The target is a histidine kinase from Spirochaetota, possibly a single domain of it.

Target sequence: MNSSAQSCVLIVEDEDSIRLTLRDYLKNKGYNVIVASDGVGAIKQLLDNDVALIVSDYRMDTLGGDYWIRFLKEYCRDKRVIITSGFLKPEFPIPFPVLYKPFDYSELERMIAEALRGNGVGQ

Starting binder: SKQEALKQLLFLGFILRFIYPVDMEEEEVEKLDKLEKKLMKNMKKATKEEVEELYNLVKKWVEKVEDEPIKKEFKRKLKEAKKLMQ

A model of the two together, with the target as the first chain:
């Protein structure tokens, strides 16, 4: 029985050029990638797809950082999360790995690969 | 189908609570929160009774929405979800 199921990665980023560039970079590395431009779109993607890993910018204007972090913590417990942020140190603890901007895409890809090695990686 | 209805009801519940907050009794907020957490964890095993309970809680929330165009749109989506439950 040949299983080719790849863990689905959701990229949440409001800047179009960054979002599409990250998507294309990671797809070229062999990841199954879907995208959303804000928290509403991200929730829809999460409900419509079996997402294993979420890579999300910390500051999501529509939902605010506190609401979005709380949503991820409370309702996405079976998923891995990586937060990207432009702040050197956030004012409150973020309960997920944080990748601070600026970062190399290869650095993000390494974090994604490590996160997917857990229970959420395809079988 | 039940699964399509569940997805729509969870979406409405999350949007209402996090994006369009309304003045609801704390007890009903807690009921919705607990149910949404349970169903989100394993949507495929949701029972018909749980989906119906989610529908009723989300419906109560929609009735409290003050913005009439938004309320009307949510009511329409709620009717769609109800049809999918059968």

All structures and binding effects described here are computed predictions, not experimental measurements.

## Variant 1: Lys7Ser and Phe18Tyr

Mutating the binder's Lys7 to Ser and Phe18 to Tyr is predicted to be deleterious. In the starting design, our first parent, both lie on helix 1: Lys7 grazes target Leu47 and Asp48, while Phe18 rests against target Tyr67, Phe71 and Tyr75. The variant has no reliable bound structure, and the two mutations cannot be judged separately.

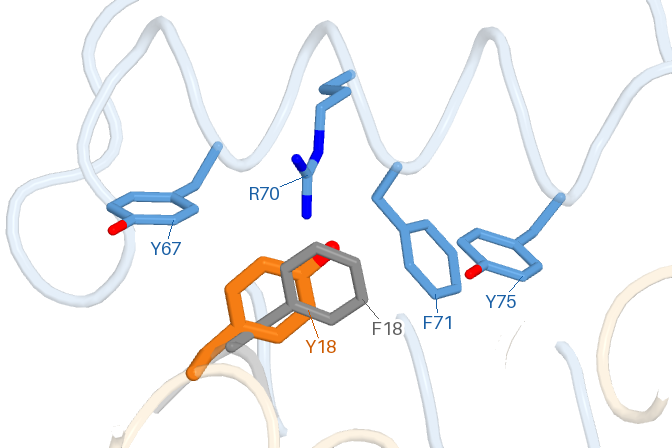
Phe18Tyr overlaid on the parent's pose, with the old side chain in gray, the new in orange, and target Tyr67, Arg70, Phe71 and Tyr75 in blue. In every panel, a dashed line is a polar contact in that particular model; the text goes by what most predictions agree on, which may be fewer bonds.

## Variant 2: Phe14Tyr

With Phe14Tyr, the modelled interface deteriorates sharply. The parent's Phe14, on helix 1, sits against target Ile43, Phe71 and Tyr75. Although the variant cannot be placed with confidence, a likely explanation is that this hydrophobic site has neither room nor a hydrogen-bond partner for the added hydroxyl.

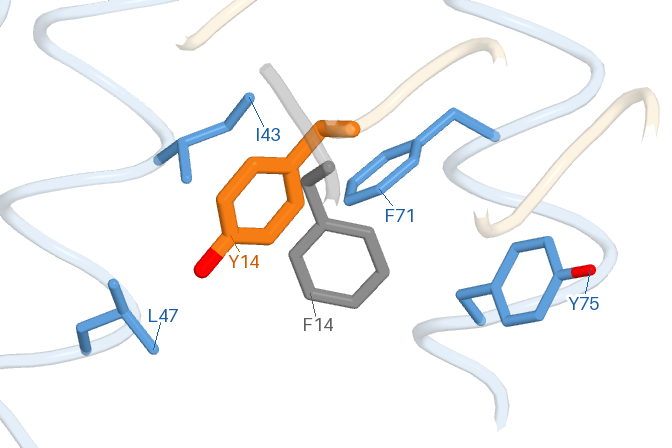
Phe14Tyr with target Ile43, Leu47, Phe71 and Tyr75.

## Variant 3: Phe14Ile

Phe14Ile is predicted to be neutral. Isoleucine keeps the contacts with target Phe71 and Tyr75 but no longer reaches Ile43, while binder Glu36 gains a hydrogen bond to Tyr75. Position 14 thus appears to need nonpolar character more than an aromatic ring. The parent stays unchanged.

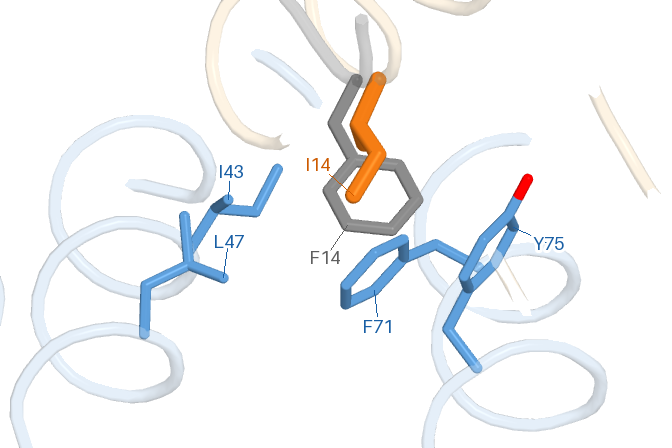
Phe14Ile with target Ile43, Leu47, Phe71 and Tyr75.

## Variant 4: Glu36Arg

The Glu36Arg variant scores below the parent. Glu36, on the binder's helix 2, only brushes target Tyr75, and the arginine version yields no dependable pose. The mutation reverses the charge and adds bulk, but so slight an original contact does not explain the loss.

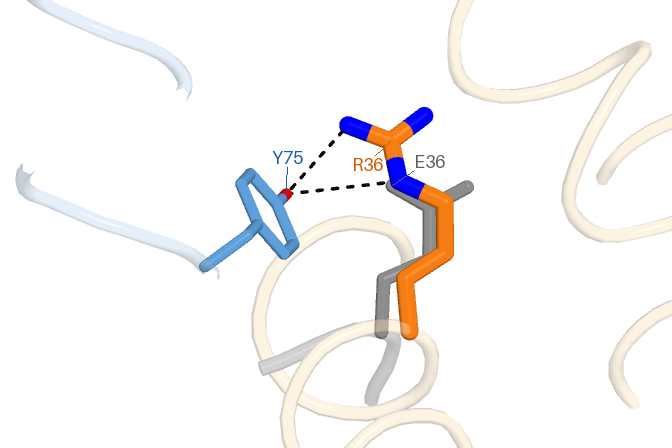
Glu36Arg beside target Tyr75.

## Variant 5: Phe18Tyr and Met40Phe

Combining Phe18Tyr with Met40Phe gives a binder predicted to bind much more tightly. Tyr18 retains target Tyr67, Phe71 and Tyr75 and adds Arg70. On helix 2, Met40 lies against target Leu47, whereas Phe40 also reaches Leu46 and Tyr75. Binder Asp33 gains a hydrogen bond involving the backbone with Tyr75, and Glu36 now packs and hydrogen-bonds with that tyrosine too.

A broad, rigid ring at 40 plausibly covers the nonpolar surface better, while tyrosine at 18 suits a site where aromatic residues meet a charged one. Neither mutation can take sole credit. Both enter the new parent.

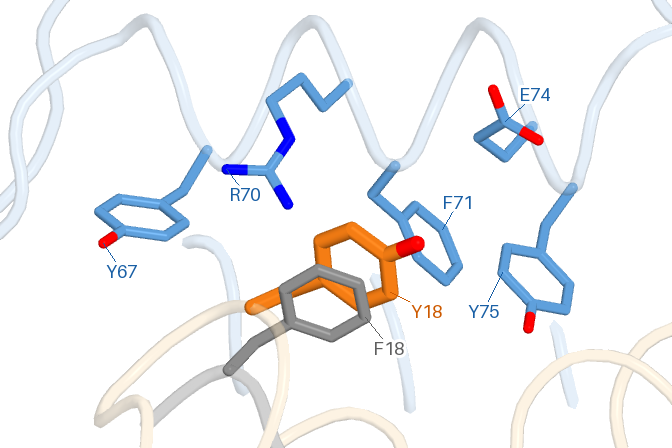
Phe18Tyr with target Tyr67, Arg70, Phe71, Glu74 and Tyr75.

## Variant 6: Arg17Val and Ile19Leu

Arg17Val together with Ile19Leu scores far below the parent. Both are on helix 1, where Arg17 hydrogen-bonds to target Tyr75 and Ile19 nestles against target Gly39, Val40, Ile43 and Leu63. Valine cannot make that side-chain bond, and leucine branches at a different carbon, which may spoil a close fit. With no trustworthy pose, either or both could be responsible.

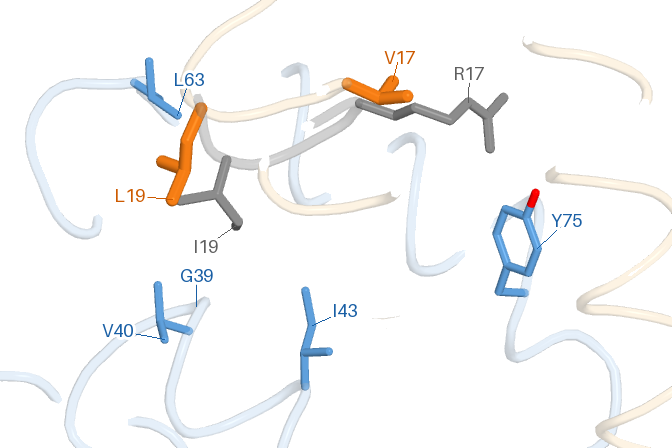
Ile19Leu and Arg17Val overlaid on the parent's pose, with target Gly39, Val40, Ile43, Leu63 and Tyr75.

## Variant 7: Leu10Gln

Leu10Gln is predicted to be strongly deleterious. The binder's Leu10, on helix 1, meets target Leu47 in the parent, and the variant finds no convincing binding position. Glutamine is similar in size but polar, so the likely cost is stripping water from an amide that a leucine surface cannot hydrogen-bond with.

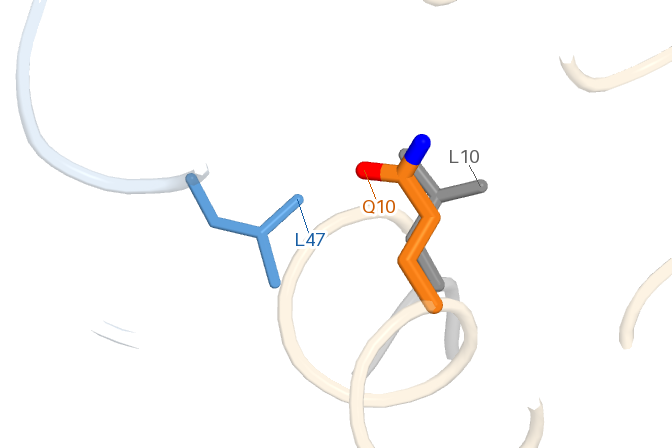
Leu10Gln overlaid on the parent's pose, beside target Leu47.

## Variant 8: Ile15Trp

The modelled interface deteriorates greatly with Ile15Trp. In the parent, Ile15 on helix 1 leans on target Val40. The variant's placement is uncertain, but the large indole probably does not fit where the helix approaches the target. A larger hydrophobic group helps only if there is space to fill.

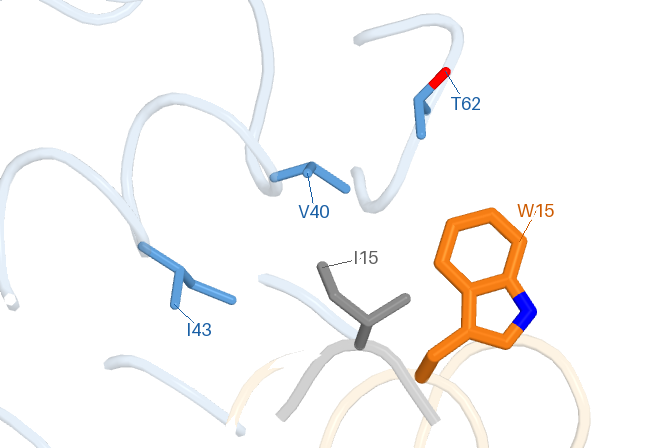
Ile15Trp with target Val40, Ile43 and Thr62.

## Variant 9: Phe40Lys

Phe40Lys is predicted to bind far more weakly. It removes the binder ring that spans target Leu46, Leu47 and Tyr75, and no reliable complex emerges. Both methionine and phenylalanine support a defined interface here, suggesting that the patch needs a nonpolar partner and tolerates a charge poorly.

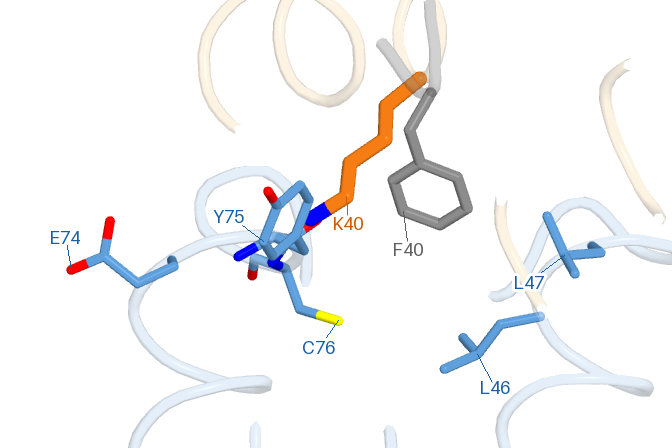
Phe40Lys overlaid on the parent's pose, with target Leu46, Leu47, Glu74, Tyr75 and Cys76.

## Variant 10: Glu36Lys

Glu36Lys scores about level with the parent. Glutamate's packing and hydrogen bond with target Tyr75 give way to a glancing contact, and binder Arg17 also loses its bond to Tyr75. Binder Tyr18 trades target Arg70 and Phe71 for Leu63, while Phe14 gains a backbone-mediated hydrogen bond with target Tyr67.

The glutamate's bond therefore seems dispensable. Positive charge alone is also an unlikely explanation for the Glu36Arg result, although that variant has a different parent. Glu36 stays.

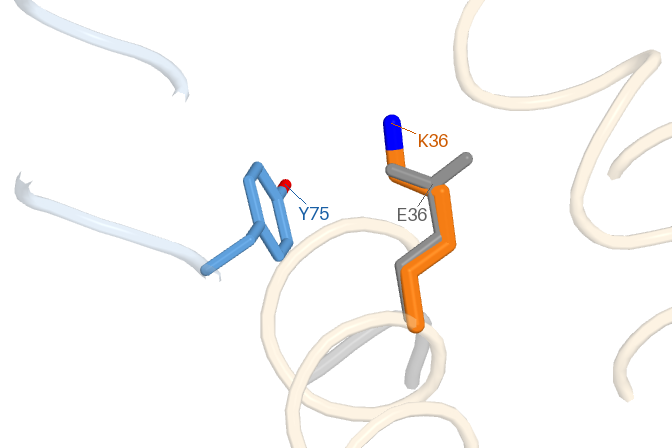
Glu36Lys beside target Tyr75.

## Variant 11: Lys7Ala and Glu36Val

The pairing of Lys7Ala and Glu36Val is predicted to be highly deleterious. In this parent, Lys7 forms a salt bridge with target Asp48, and Glu36 engages target Tyr75. Neither replacement can keep the polar interaction, and the binding position becomes unclear. Since Glu36 can be replaced without penalty, the lost salt bridge is a reasonable suspect, but valine's poor helix propensity could also contribute.

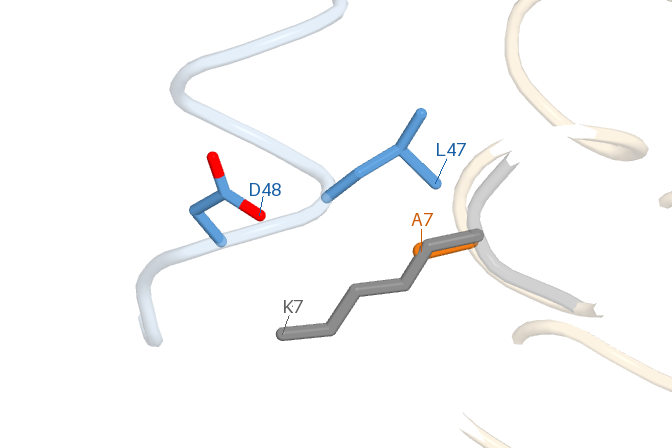
Lys7Ala overlaid on the parent's pose, with target Leu47 and Asp48.

## Variant 12: Leu10Arg

With Leu10Arg, the binder scores far below the parent. A long, charged side chain replaces the leucine that meets target Leu47, leaving no credible pose. Glutamine and arginine differ in size and charge, so their shared outcome points to a need for hydrophobicity at position 10.

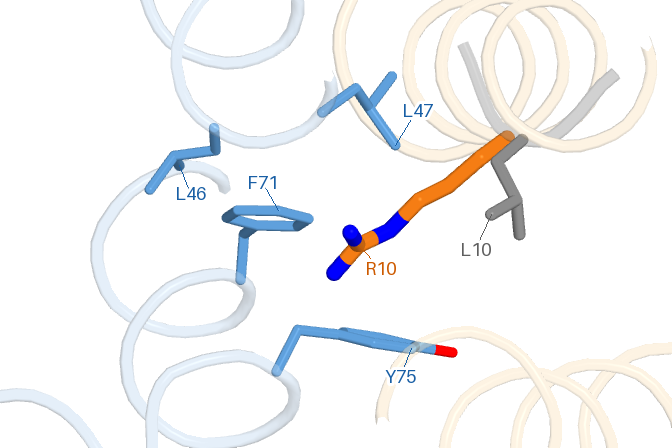
Leu10Arg overlaid on the parent's pose, with target Leu46, Leu47, Phe71 and Tyr75.

## Variant 13: Phe11His

The modelled interface improves with Phe11His. The parent's Phe11, on helix 1, lies across target Val40, Lys44 and Leu47. Histidine keeps Lys44 and Leu47, packs against Ile43, and hydrogen-bonds to the backbone of Val40, while binder Glu36 loses its bond to target Tyr75.

The imidazole offers both a flat packing face and polar nitrogens. Polarity probably pays here, unlike at position 10, because a partner is within reach. His11 is carried forward.

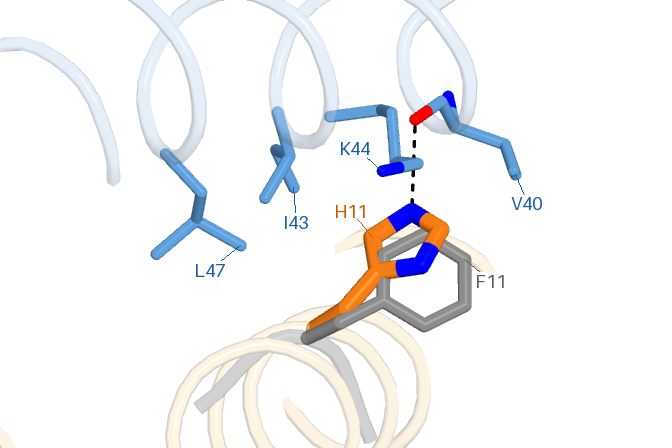
Phe11His with target Val40, Ile43, Lys44 and Leu47.

## Variant 14: Tyr20Leu

Tyr20Leu is predicted to bind more weakly. Tyr20, in the binder loop following helix 1, just skims target Val40, and leucine makes no consistent contact at all. So small a change in contacts hardly accounts for the result, though an effect on loop shape is possible. Tyr20 is retained.

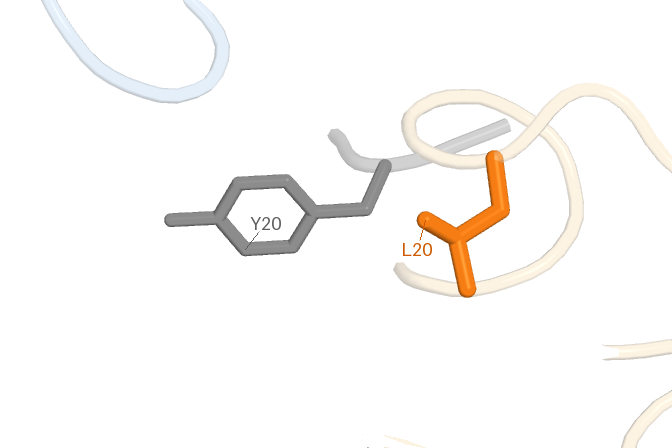
Tyr20Leu, with the parent overlaid on the variant's pose and no target residue near enough to draw.

## Variant 15: Phe14Met

Phe14Met is predicted to be beneficial. Methionine touches the same target residues as phenylalanine: Ile43, Phe71 and Tyr75. Elsewhere, binder Ile19 picks up target Trp68, Glu36 exchanges packing on Tyr75 for a hydrogen bond, and Asp33 loses a hydrogen bond to that tyrosine.

Methionine is nonpolar, reaches farther than isoleucine and is more flexible than either aromatic residue, so it may let the surfaces settle together better. Met14 joins the parent.

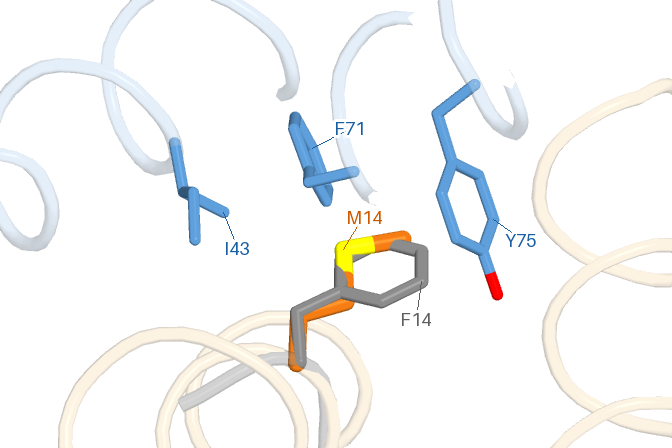
Phe14Met with target Ile43, Phe71 and Tyr75.

## Variant 16: Ile15Ser and Glu36Ala

Ile15Ser with Glu36Ala scores above the parent. Where Ile15 presses on target Val40, serine only lightly touches Val40 and Ile43. Ala36 packs against target Tyr75 in place of glutamate's hydrogen bond. Binder Lys7 gains packing on target Leu47, and His11 and Tyr20 on Val40. Meanwhile, binder Arg17 loses its bond to Tyr75, and Lys37 its packing on target Glu74.

Smaller side chains may allow their neighbors to approach more closely, consistent with the penalties for Trp15 and Arg36. The individual contributions are unresolved, and both mutations pass into the parent.

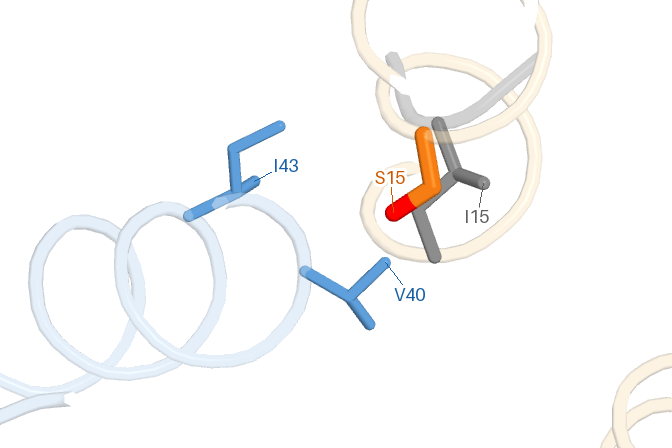
Ile15Ser with target Val40 and Ile43.

## Variant 17: His11Phe and Tyr18Phe

Restoring the original residues through His11Phe and Tyr18Phe is predicted to be deleterious. Phe11 keeps target Val40, Lys44 and Leu47 but lacks the Ile43 contact and the bond to Val40's backbone. Phe18 meets target Arg70, Phe71 and Tyr75, just as tyrosine does. Binder Ile19 loses its hydrogen bonds with target Thr62, and Lys7 its packing on Leu47, although Asp33 and Lys37 gain packing on target Tyr75 and Glu74, respectively.

The result agrees with the benefit of His11 in variant 13, but leaves the value of Tyr18's hydroxyl open. The parent is kept.

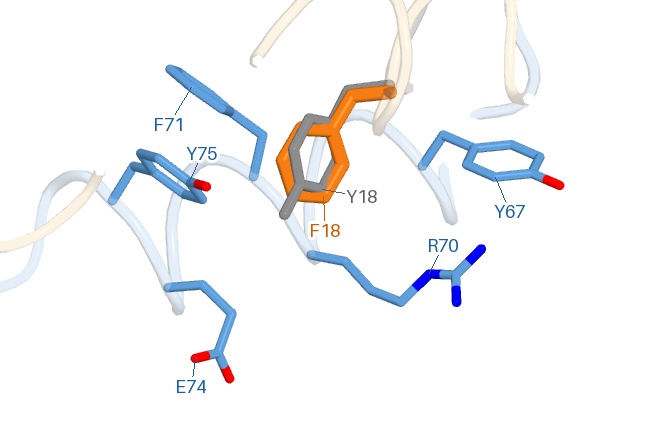
Tyr18Phe with target Tyr67, Arg70, Phe71, Glu74 and Tyr75.

## The resulting design

Variant 16 is the best overall, carrying Phe11His, Phe14Met, Ile15Ser, Phe18Tyr, Glu36Ala and Met40Phe. It is predicted to bind much more tightly than the starting design, with a confidently modelled interface.

Final binder: SKQEALKQLLHLGMSLRYIYPVDMEEEEVEKLDKLAKKLFKNMKKATKEEVEELYNLVKKWVEKVEDEPIKKEFKRKLKEAKKLMQ

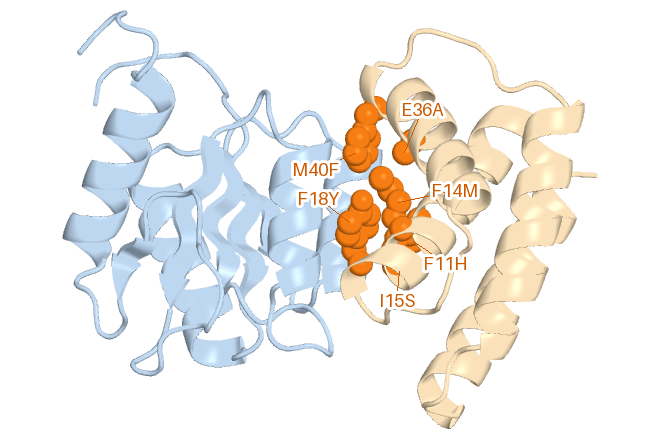
The final complex, with the target in pale blue, the binder in pale orange and side chains that differ from the start as orange spheres.

## What this target wants

The predictions favor nonpolar coverage of target Ile43, Leu47, Phe71 and Tyr75. On the binder, that means leucine at 10, flexible methionine at 14, an aromatic ring at 18 and a large hydrophobic residue such as phenylalanine at 40. Ile19 extends the packing to target Val40 and Trp68 and hydrogen-bonds through the backbone with Thr62, while Tyr20 and Pro21 cover target Val40, Thr62, Leu63 and Tyr67.

Polar groups are favored where they have partners. The clearest case is binder His11 at the backbone of target Val40. The final model also pairs binder Lys7 with target Asp48, Lys37 with Glu74, and Asp33 with Tyr75, although none of these is tested alone. Small residues at binder positions 15 and 36 are favored as a pair.

The predictions argue against polar or charged side chains at binder position 10, lysine at 40, tyrosine at 14, tryptophan at 15, leucine at 20 and arginine at 36.